# Shaping an antibody Fv against a nucleotidyltransferase domain

The target was a polymerase beta nucleotidyltransferase domain-containing protein from *Rhodopila globiformis*. The site comprised two helical stretches and a loop, with hydrophobic side chains set among many charged ones.

Target sequence: MGSSAELLQRFRRDAERLYPVRLDRAILFGSRARGDAREDSDWDIALFIADFDRGRESRPLNFLCADYRLRGLKVSAIGLPTNRHGVDPGLLKHIDHDGVSL

Starting Fv: VH: QVQLLESGAVLARPGTSVKISCKASGFTITSHMMHWVKQRPGQGLEWIGGNNLKKGRIMYDPKFQGRVTITADTSTSTVFMELSSLRSEDTAVYYCARETKSQFAYWGQGTLVTVSS VL: DIQMTQSPSSLSASVGDRVTITCKASQDRRYYFSWYQQKPEKAPKSLIYYADSLQDGVPSRFSGSGSGTDYTLTISSLQPEDFATYYCLQPGLDTVTFGGGTKVEIK

Here is the predicted structure of the unmutated complex.
Amino acid sequence: MGSSAELLQRFRRDAERLYPVRLDRAILFGSRARGDAREDSDWDIALFIADFDRGRESRPLNFLCADYRLRGLKVSAIGLPTNRHGVDPGLLKHIDHDGVSL
Amino acid sequence: QVQLLESGAVLARPGTSVKISCKASGFTITSHMMHWVKQRPGQGLEWIGGNNLKKGRIMYDPKFQGRVTITADTSTSTVFMELSSLRSEDTAVYYCARETKSQFAYWGQGTLVTVSS
Amino acid sequence: DIQMTQSPSSLSASVGDRVTITCKASQDRRYYFSWYQQKPEKAPKSLIYYADSLQDGVPSRFSGSGSGTDYTLTISSLQPEDFATYYCLQPGLDTVTFGGGTKVEIK
């Protein structure tokens, strides 16, 4: 098993390969970004992807997350359109307030 | 309409080089990863390499590393593949393809390269 | 390096038959496979992406399944236009790998 930092970097590279050219930003948010996470807390990641089709494209991301969970990194990643269209405003506020670029 | 139009067939001598073009229309070539695929007569598909122009990253299959150069010209919306030190096993059809959603949805018509004996 | 075993390499079938083609990768790359159809002297045509998502315009008799290292393409009732060669593709971080192909011929 690699360190959490090493696994997060690998996760970012895999996400870029899954959505090549289209991944705009990867933002860590939630308790891990605030610094108040417990040992078993998820790594909450927002991926801003150009022209993201949530209905057709979320499942490959979920599959990637499941693989990283088996490797010891509890990634909880969500794909979001770069233009933020149709995204829950509460979620965006949370990301914008607490988020840290990966 | 998305289209990929490749350059015409080439007859080449062993030891020389060939450069194949793939002109894209209906999209911006920096918005998708572009790939090259080889197919020898009667054989299967073989990936050569891919170009992520936005990140400036080129991937090559190790079997082709050192003999293939993949380039692009965004002003003409064209991607290129140059293969050097040609040999008889390089006789094949060469396809360009556009990737999205982890699949090659659009393909050029193919360029036949024939390396004479 | 990733090795891909596509089975069978060829098969003979009749119109109306159920056809099953498999791909097994030597390593799980954490990416879903895609499937392609190729007719003689033509470029490949995309059929299935993300393991089981049907490309627009592809008939519903085509289906895909699988995860990890084992993936399957099924044609539920073979039609005359389905006699072709079929390929799987596994994307990867640094490389892309095609299966060796399955030629589906008329019995």

Every structure and outcome here was computed, so the effects on binding are plausible estimates, not measurements. Numbering is sequential along each chain. Binder residues are marked heavy or light, and all others are the target's.

In the starting model, heavy M33 and heavy K54 rested on the target loop at P20 and V21, while heavy K55 paired with E16 and heavy E99 with R17. Light R30 bridged D14 and D67, and light Y32 and light Y50 lay around P60. This design was the first lead, and each trial began from the current lead.

## 1. Heavy S31L and S102Y, light R30L and Y31K

Carrying heavy S31L and S102Y with light R30L and Y31K, the binder was predicted to attach far less firmly. Light R30 had made salt bridges to D14 and D67, and light Y31 had hydrogen-bonded to D14, whereas both heavy serines only grazed the target. No reliable pose emerged. Leucine cannot replace those salt bridges, a plausible cost, but no single substitution could be blamed.

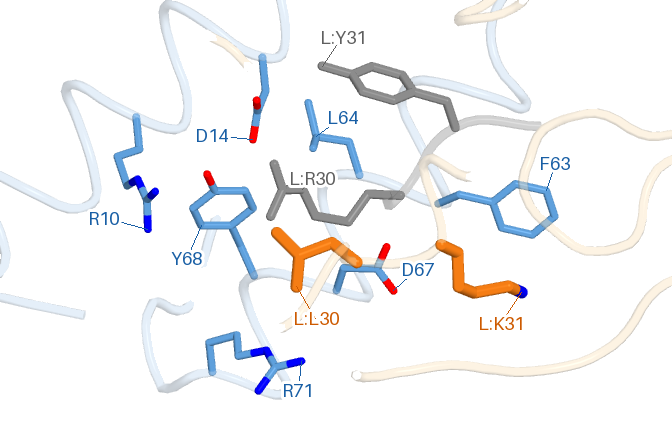
Light R30L and Y31K near target D14, L64, D67 and R71, with old side chains gray, new ones orange and target residues blue. The close-ups each come from a single predicted structure, whose polar contacts are dashed; the text goes by what most predictions agree on, which may be fewer bonds.

## 2. Heavy K55Y, light Y49W and P91Y

Once heavy K55Y and light Y49W and P91Y were introduced, the predicted interaction weakened. Heavy K55 had paired with E16, although close to the like-charged R12, and the light positions had just brushed R56 and R17. The variant's placement was uncertain, so either the lost charge or the added aromatic bulk might have mattered.

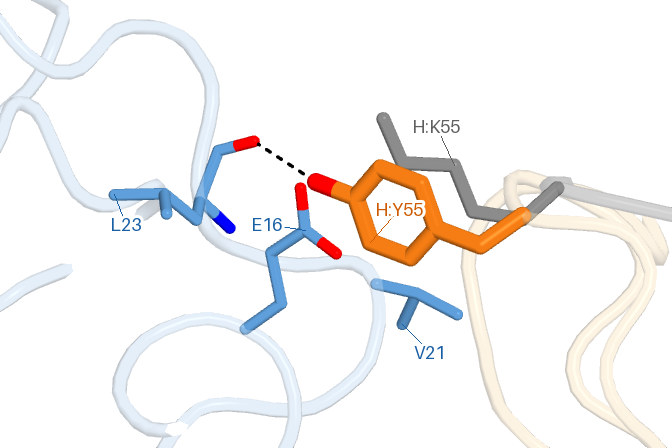
Heavy K55Y with target E16, V21 and L23.

## 3. Heavy N52L

Relative to the current lead, heavy N52L seemed to strongly disfavor complex formation in the model. The asparagine had only skimmed P20 and V21, yet leucine left no dependable pose. Such slight contacts did not explain the loss, though the polar side chain may have supported the shape of CDR-H2.

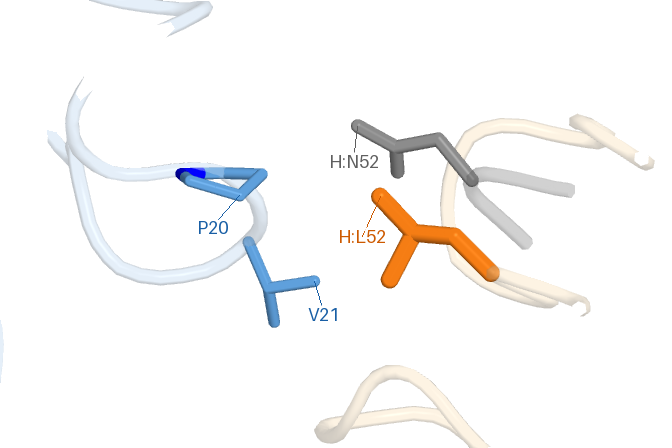
Heavy N52L beside target P20 and V21.

## 4. Heavy S102A

Against the target, the heavy S102A form was predicted to perform better, and it became the current lead. Serine had grazed L18, and alanine made similarly faint contact with R17, L18 and P20. Dropping a hydroxyl may have suited this partly nonpolar spot, but the whole pose also moved.

Light R29 gained a salt bridge to D14, and heavy E99 settled against P20. Light Y32 gave up its hydrogen bond to R59 and came to lie by R17 and L18, while light Y31 moved from L18 to P60.

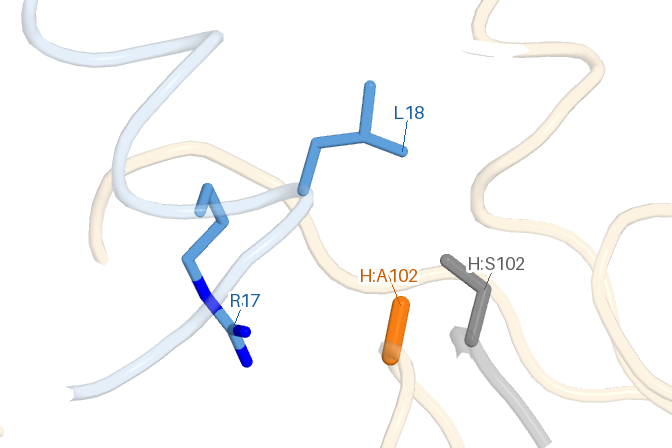
Heavy S102A beside target R17 and L18.

## 5. Light Y32H, Y50K, P91R and L93Q

With light Y32H, Y50K, P91R and L93Q, the binder was expected to attach much less firmly. The two tyrosines had covered L18 and hydrogen-bonded to the D14 backbone and to E57, while light P91 and L93 lay against R17 and R13. The variant could not be placed reliably. Trading packing surface for positive charge near target arginines probably contributed.

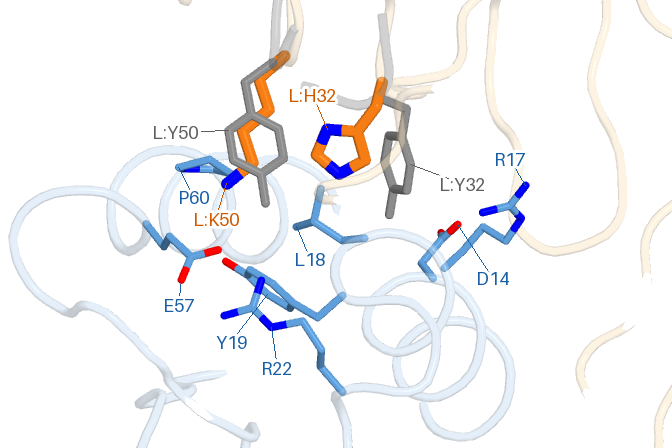
Light Y32H and Y50K laid onto the earlier pose, with target D14, R17, L18, E57 and P60.

## 6. Heavy S31P, light R29K, Y31T and L93M

Once heavy S31P and light R29K, Y31T and L93M were made, the computed interaction weakened sharply. Light R29 had paired with D14, light Y31 had covered R59, P60 and F63, and light L93 had met R13 and D14. Lost aromatic packing or a proline constraining CDR-H1 could have been responsible, but the substitutions came together and yielded no trustworthy pose.

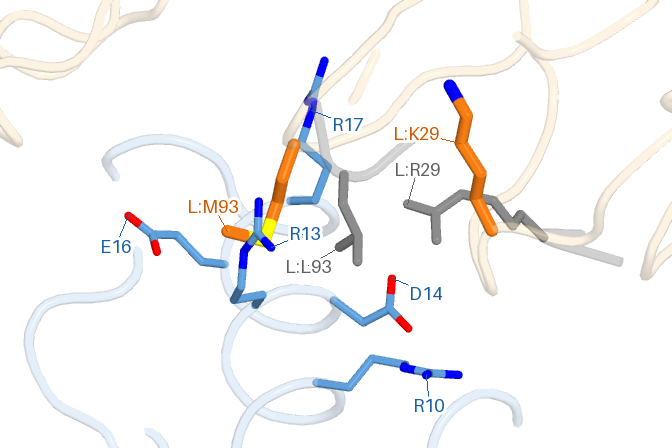
Light L93M and R29K laid onto the earlier pose, with target R10, R13, D14 and R17.

## 7. Light L93R

Compared with the current lead, light L93R was predicted to disfavor complex formation. Leucine had rested against R13 and D14. Arginine gained a salt bridge to D14 but brought its charge close to R10 and R13, and heavy E99 lost contact with P20. Repulsion probably outweighed the new ion pair, a reminder to consider a partner's neighbors too.

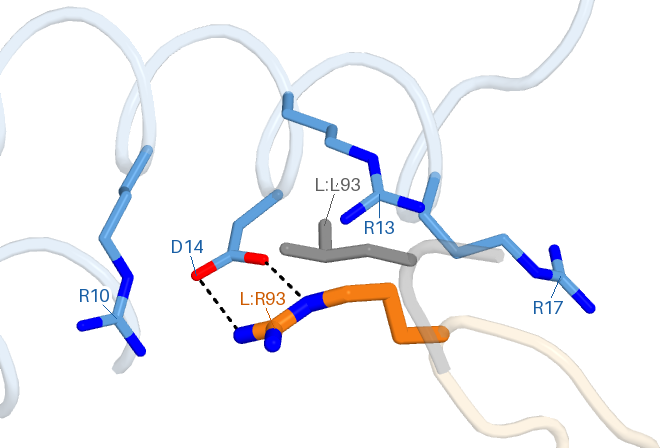
Light L93R among target R10, R13, D14 and R17.

## 8. Heavy H32W

The heavy H32W form performed worse than the current lead in the model. Histidine had brushed V21, and the larger indole merely brushed V21 and R22, while light R30 came off F63. The extra bulk bought little packing, and the local contacts did not account for the decline.

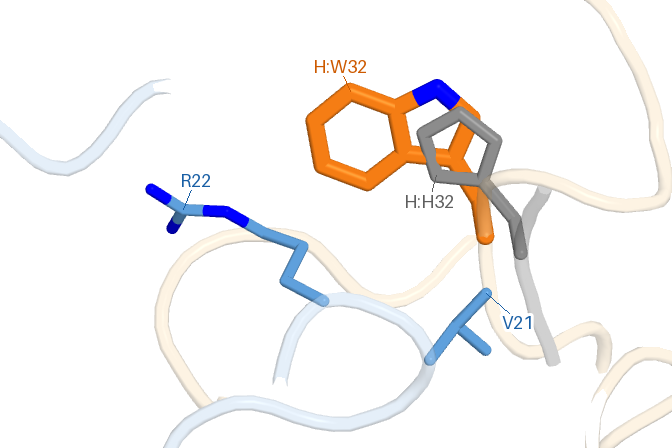
Heavy H32W beside target V21 and R22.

## 9. Heavy E99R

Carrying heavy E99R, the binder was predicted to hold the target far less firmly. This CDR-H3 glutamate had formed a salt bridge with R17 and leaned on P20, and with arginine no credible pose remained. Reversing the charge presumably turned attraction to R17 into repulsion.

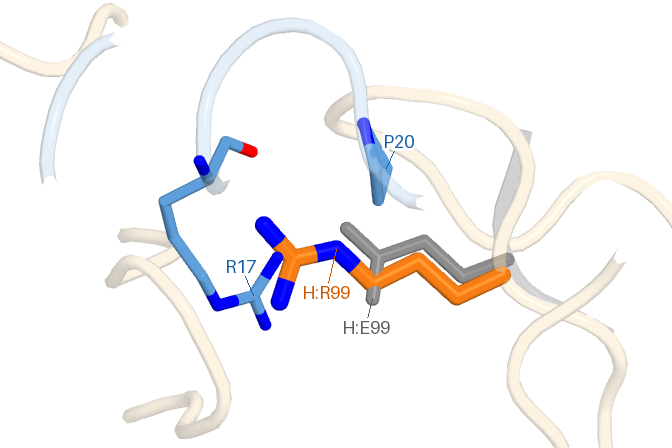
Heavy E99R laid onto the earlier pose, with target R17 and P20.

## 10. Light R29L, R30K and L93Y

Once light R29L, R30K and L93Y were introduced, the modelled interaction weakened greatly. Light R29 had paired with D14, light R30 had lain on F63, and light L93 had met R13 and D14. The new contacts could not be resolved. Removing the charge facing D14 was a likely cost, though the other substitutions may have added to it.

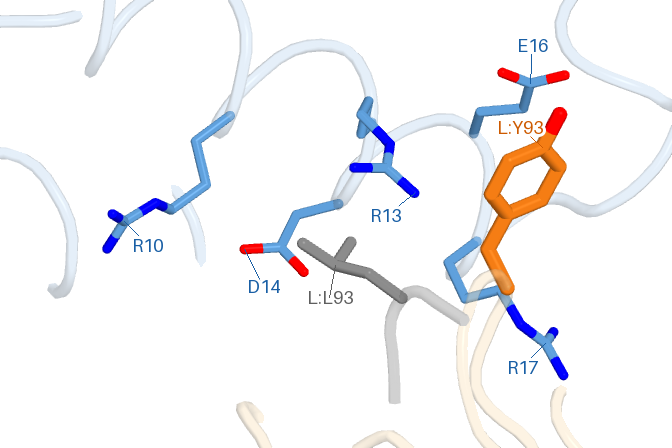
Light L93Y laid onto the earlier pose, with target R10, R13, D14 and R17.

## 11. Light R29N

Relative to the current lead, light R29N appeared to disfavor the predicted complex. The short, neutral asparagine lost the salt bridge to D14 and found no stable partner. As the pose shifted, light Y32 also lost its hydrogen bond to the D14 backbone, and new packing on L18 and R56 evidently did not compensate. The arginine therefore seemed to hold CDR-L1 in register.

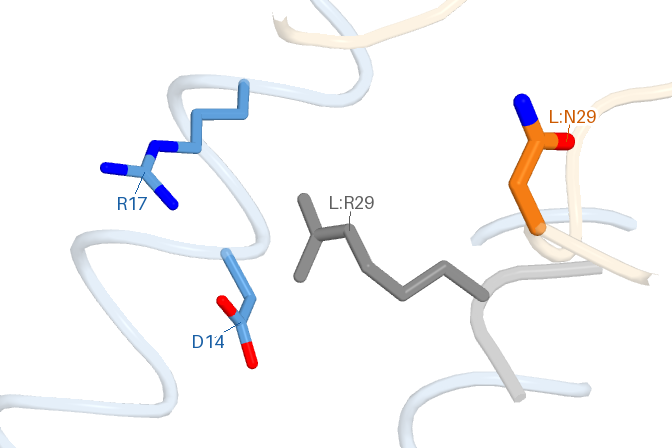
Light R29N with target D14 and R17.

## 12. Light Y32L, Y50S and D52I

Against the target, the form with light Y32L, Y50S and D52I was computed to perform far worse. These substitutions removed both rings lying on L18, their hydrogen-bonding hydroxyls, and the carboxylate paired with R59. No well-defined pose resulted, and the cost could not be apportioned among them.

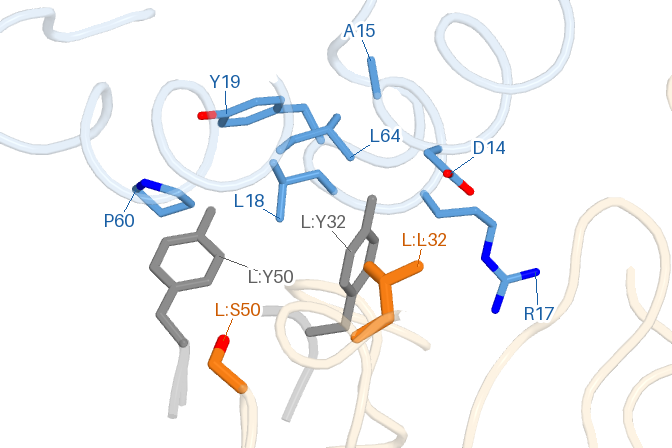
Light Y32L and Y50S with target D14, R17, L18 and P60.

## 13. Light Y50L

Carrying light Y50L alone, the binder was expected to attach much less firmly. The tyrosine had spanned L18, E57 and P60 and hydrogen-bonded to E57, whereas leucine gave no reliable placement. Lysine and serine here had also accompanied large losses. Hydrophobicity alone was apparently insufficient, suggesting a need for the flat ring, its hydroxyl or both.

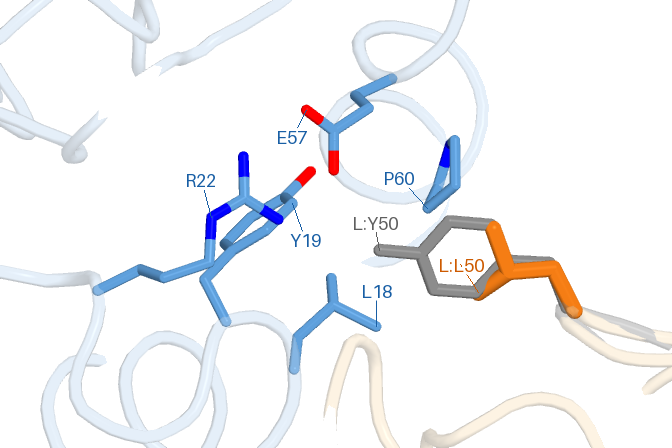
Light Y50L laid onto the earlier pose, with target L18, E57 and P60.

## 14. Heavy R57K

Once heavy R57K was introduced, the predicted interaction weakened. Arginine had only just reached E16, and lysine made no lasting contact. Across the interface, light R30 exchanged packing on F63 for a salt bridge to D67, and light R29 lost D14. With charge conserved, the cost may have come from that distant rearrangement.

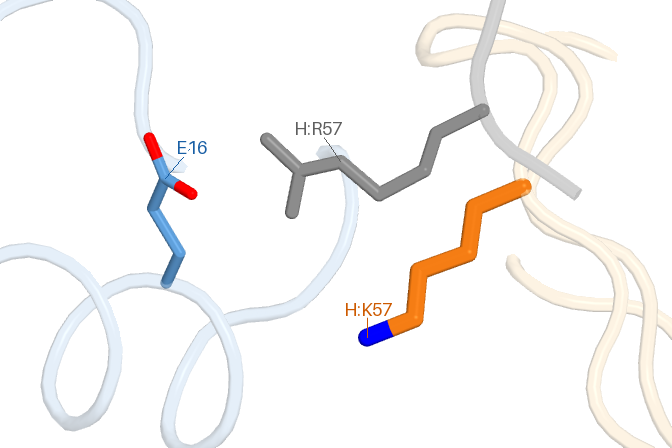
Heavy R57K near target E16.

## 15. Heavy K101Y, light Y31I and Y32L

Relative to the current lead, heavy K101Y with light Y31I and Y32L seemed to favor complex formation in the model, and all three were carried forward. Heavy K101 had hardly engaged the target, but tyrosine laid its broad ring against R56 and E57. Both light positions surrendered packing, leaving light I31 without a steady partner and light L32 grazing P60. Meanwhile light R30 gained salt bridges to D14 and D67 and contact with L64.

The benefit could have come from the new ring, the rearranged CDR-L1 or both. Light Y32L had also appeared in trial 12, so its presence in a losing combination had not ruled it out.

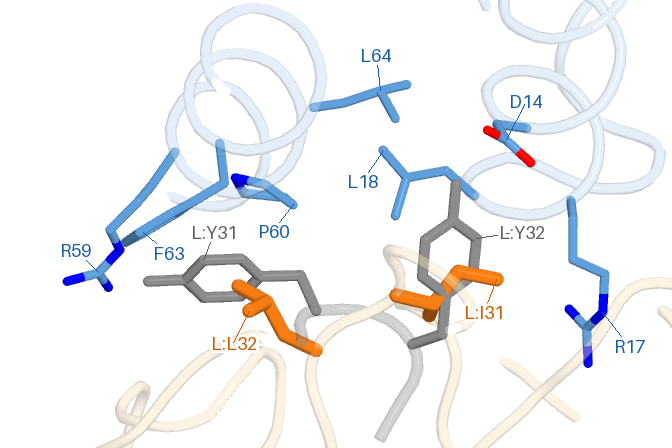
Light Y31I and Y32L with target D14, R17, L18, P60 and F63.

## 16. Heavy H32Y, light Y49Q, S53D and L93E

The form with heavy H32Y and light Y49Q, S53D and L93E was predicted to perform far better, and it became the current lead. Where light S53 had skimmed R59, aspartate formed a salt bridge with it and lay against F63. Light E93 gave up the leucine's packing and scarcely reached R13, though its charge may have suited the basic patch where arginine had fared worse. Heavy Y32 stayed peripheral, and light Q49 had no persistent contact.

The pose shifted as well. Heavy Y101 left R56 for Y19 and P60 and hydrogen-bonded to E57, heavy K55 moved clear of R12, and light R30 released D14. Light D53 offered the clearest local explanation, but its contribution was not isolated.

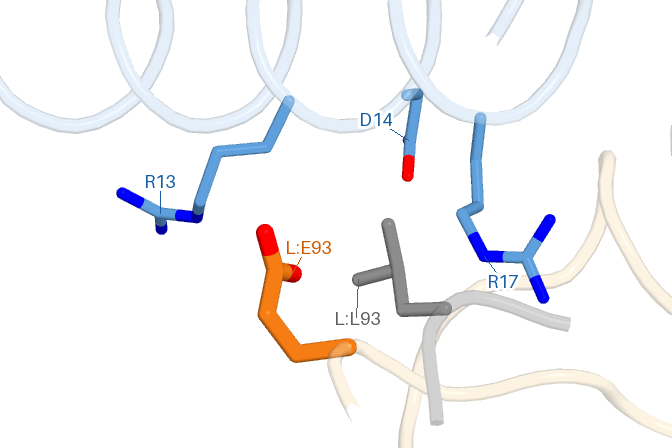
Light L93E with target R13, D14 and R17.

## 17. Heavy S31T

Carrying heavy S31T, the binder was predicted to attach about as firmly as before, and the current lead was kept. Serine and threonine both just brushed V21 and R22, so the added methyl group presumably had little to act on.

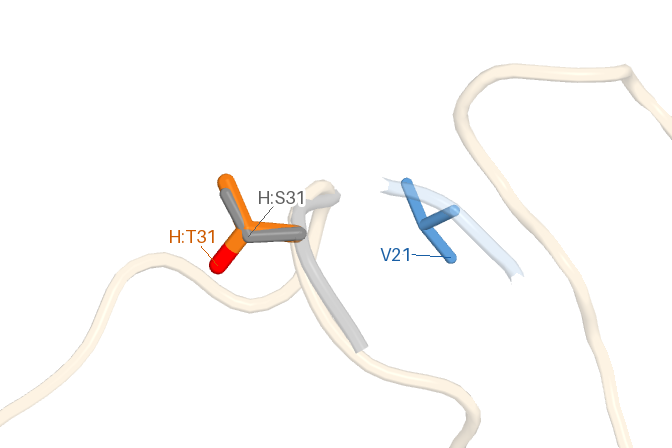
Heavy S31T beside target V21.

## What this target wants from a binder

The best design came from trial 16 and was predicted to bind far better than the start. It carried heavy H32Y, K101Y and S102A with light Y31I, Y32L, Y49Q, S53D and L93E, and its interface was modelled with confidence.

Final Fv: VH: QVQLLESGAVLARPGTSVKISCKASGFTITSYMMHWVKQRPGQGLEWIGGNNLKKGRIMYDPKFQGRVTITADTSTSTVFMELSSLRSEDTAVYYCARETYAQFAYWGQGTLVTVSS VL: DIQMTQSPSSLSASVGDRVTITCKASQDRRILFSWYQQKPEKAPKSLIQYADDLQDGVPSRFSGSGSGTDYTLTISSLQPEDFATYYCLQPGEDTVTFGGGTKVEIK

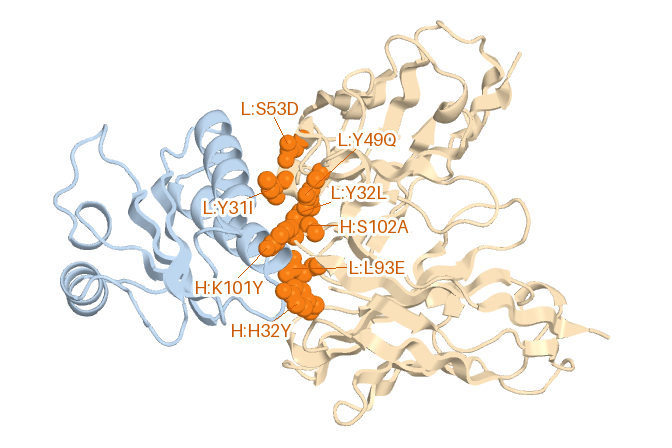
The whole final complex, with the target pale blue, the binder pale orange and side chains that differ from the start as orange spheres.

The predictions favored aliphatic and aromatic cover over the site's hydrophobic center. In the final pose, light I31 had settled against D14, L18, F63 and L64, and light L32 against R17 and L18. Light Y50 covered P60 and F63, and heavy Y101 met Y19, E57 and P60, with the small heavy A102 beside it. Heavy M33 and heavy K54 held the loop at P20 and V21.

Around that center, they favored complementary charges: heavy E99 for R17, heavy K55 for E16, light R29 for D14, light D53 for R59, and light D28 for R10 and R71. Among these contact residues, single substitutions most directly supported keeping heavy E99, light R29 and light Y50.

The predictions argued against positive charge facing R10, R13 or R17, against leucine in place of light Y50, and against tryptophan at heavy position 32. They also favored retaining heavy N52 and heavy R57, whose faint contacts gave little warning of the cost of changing them.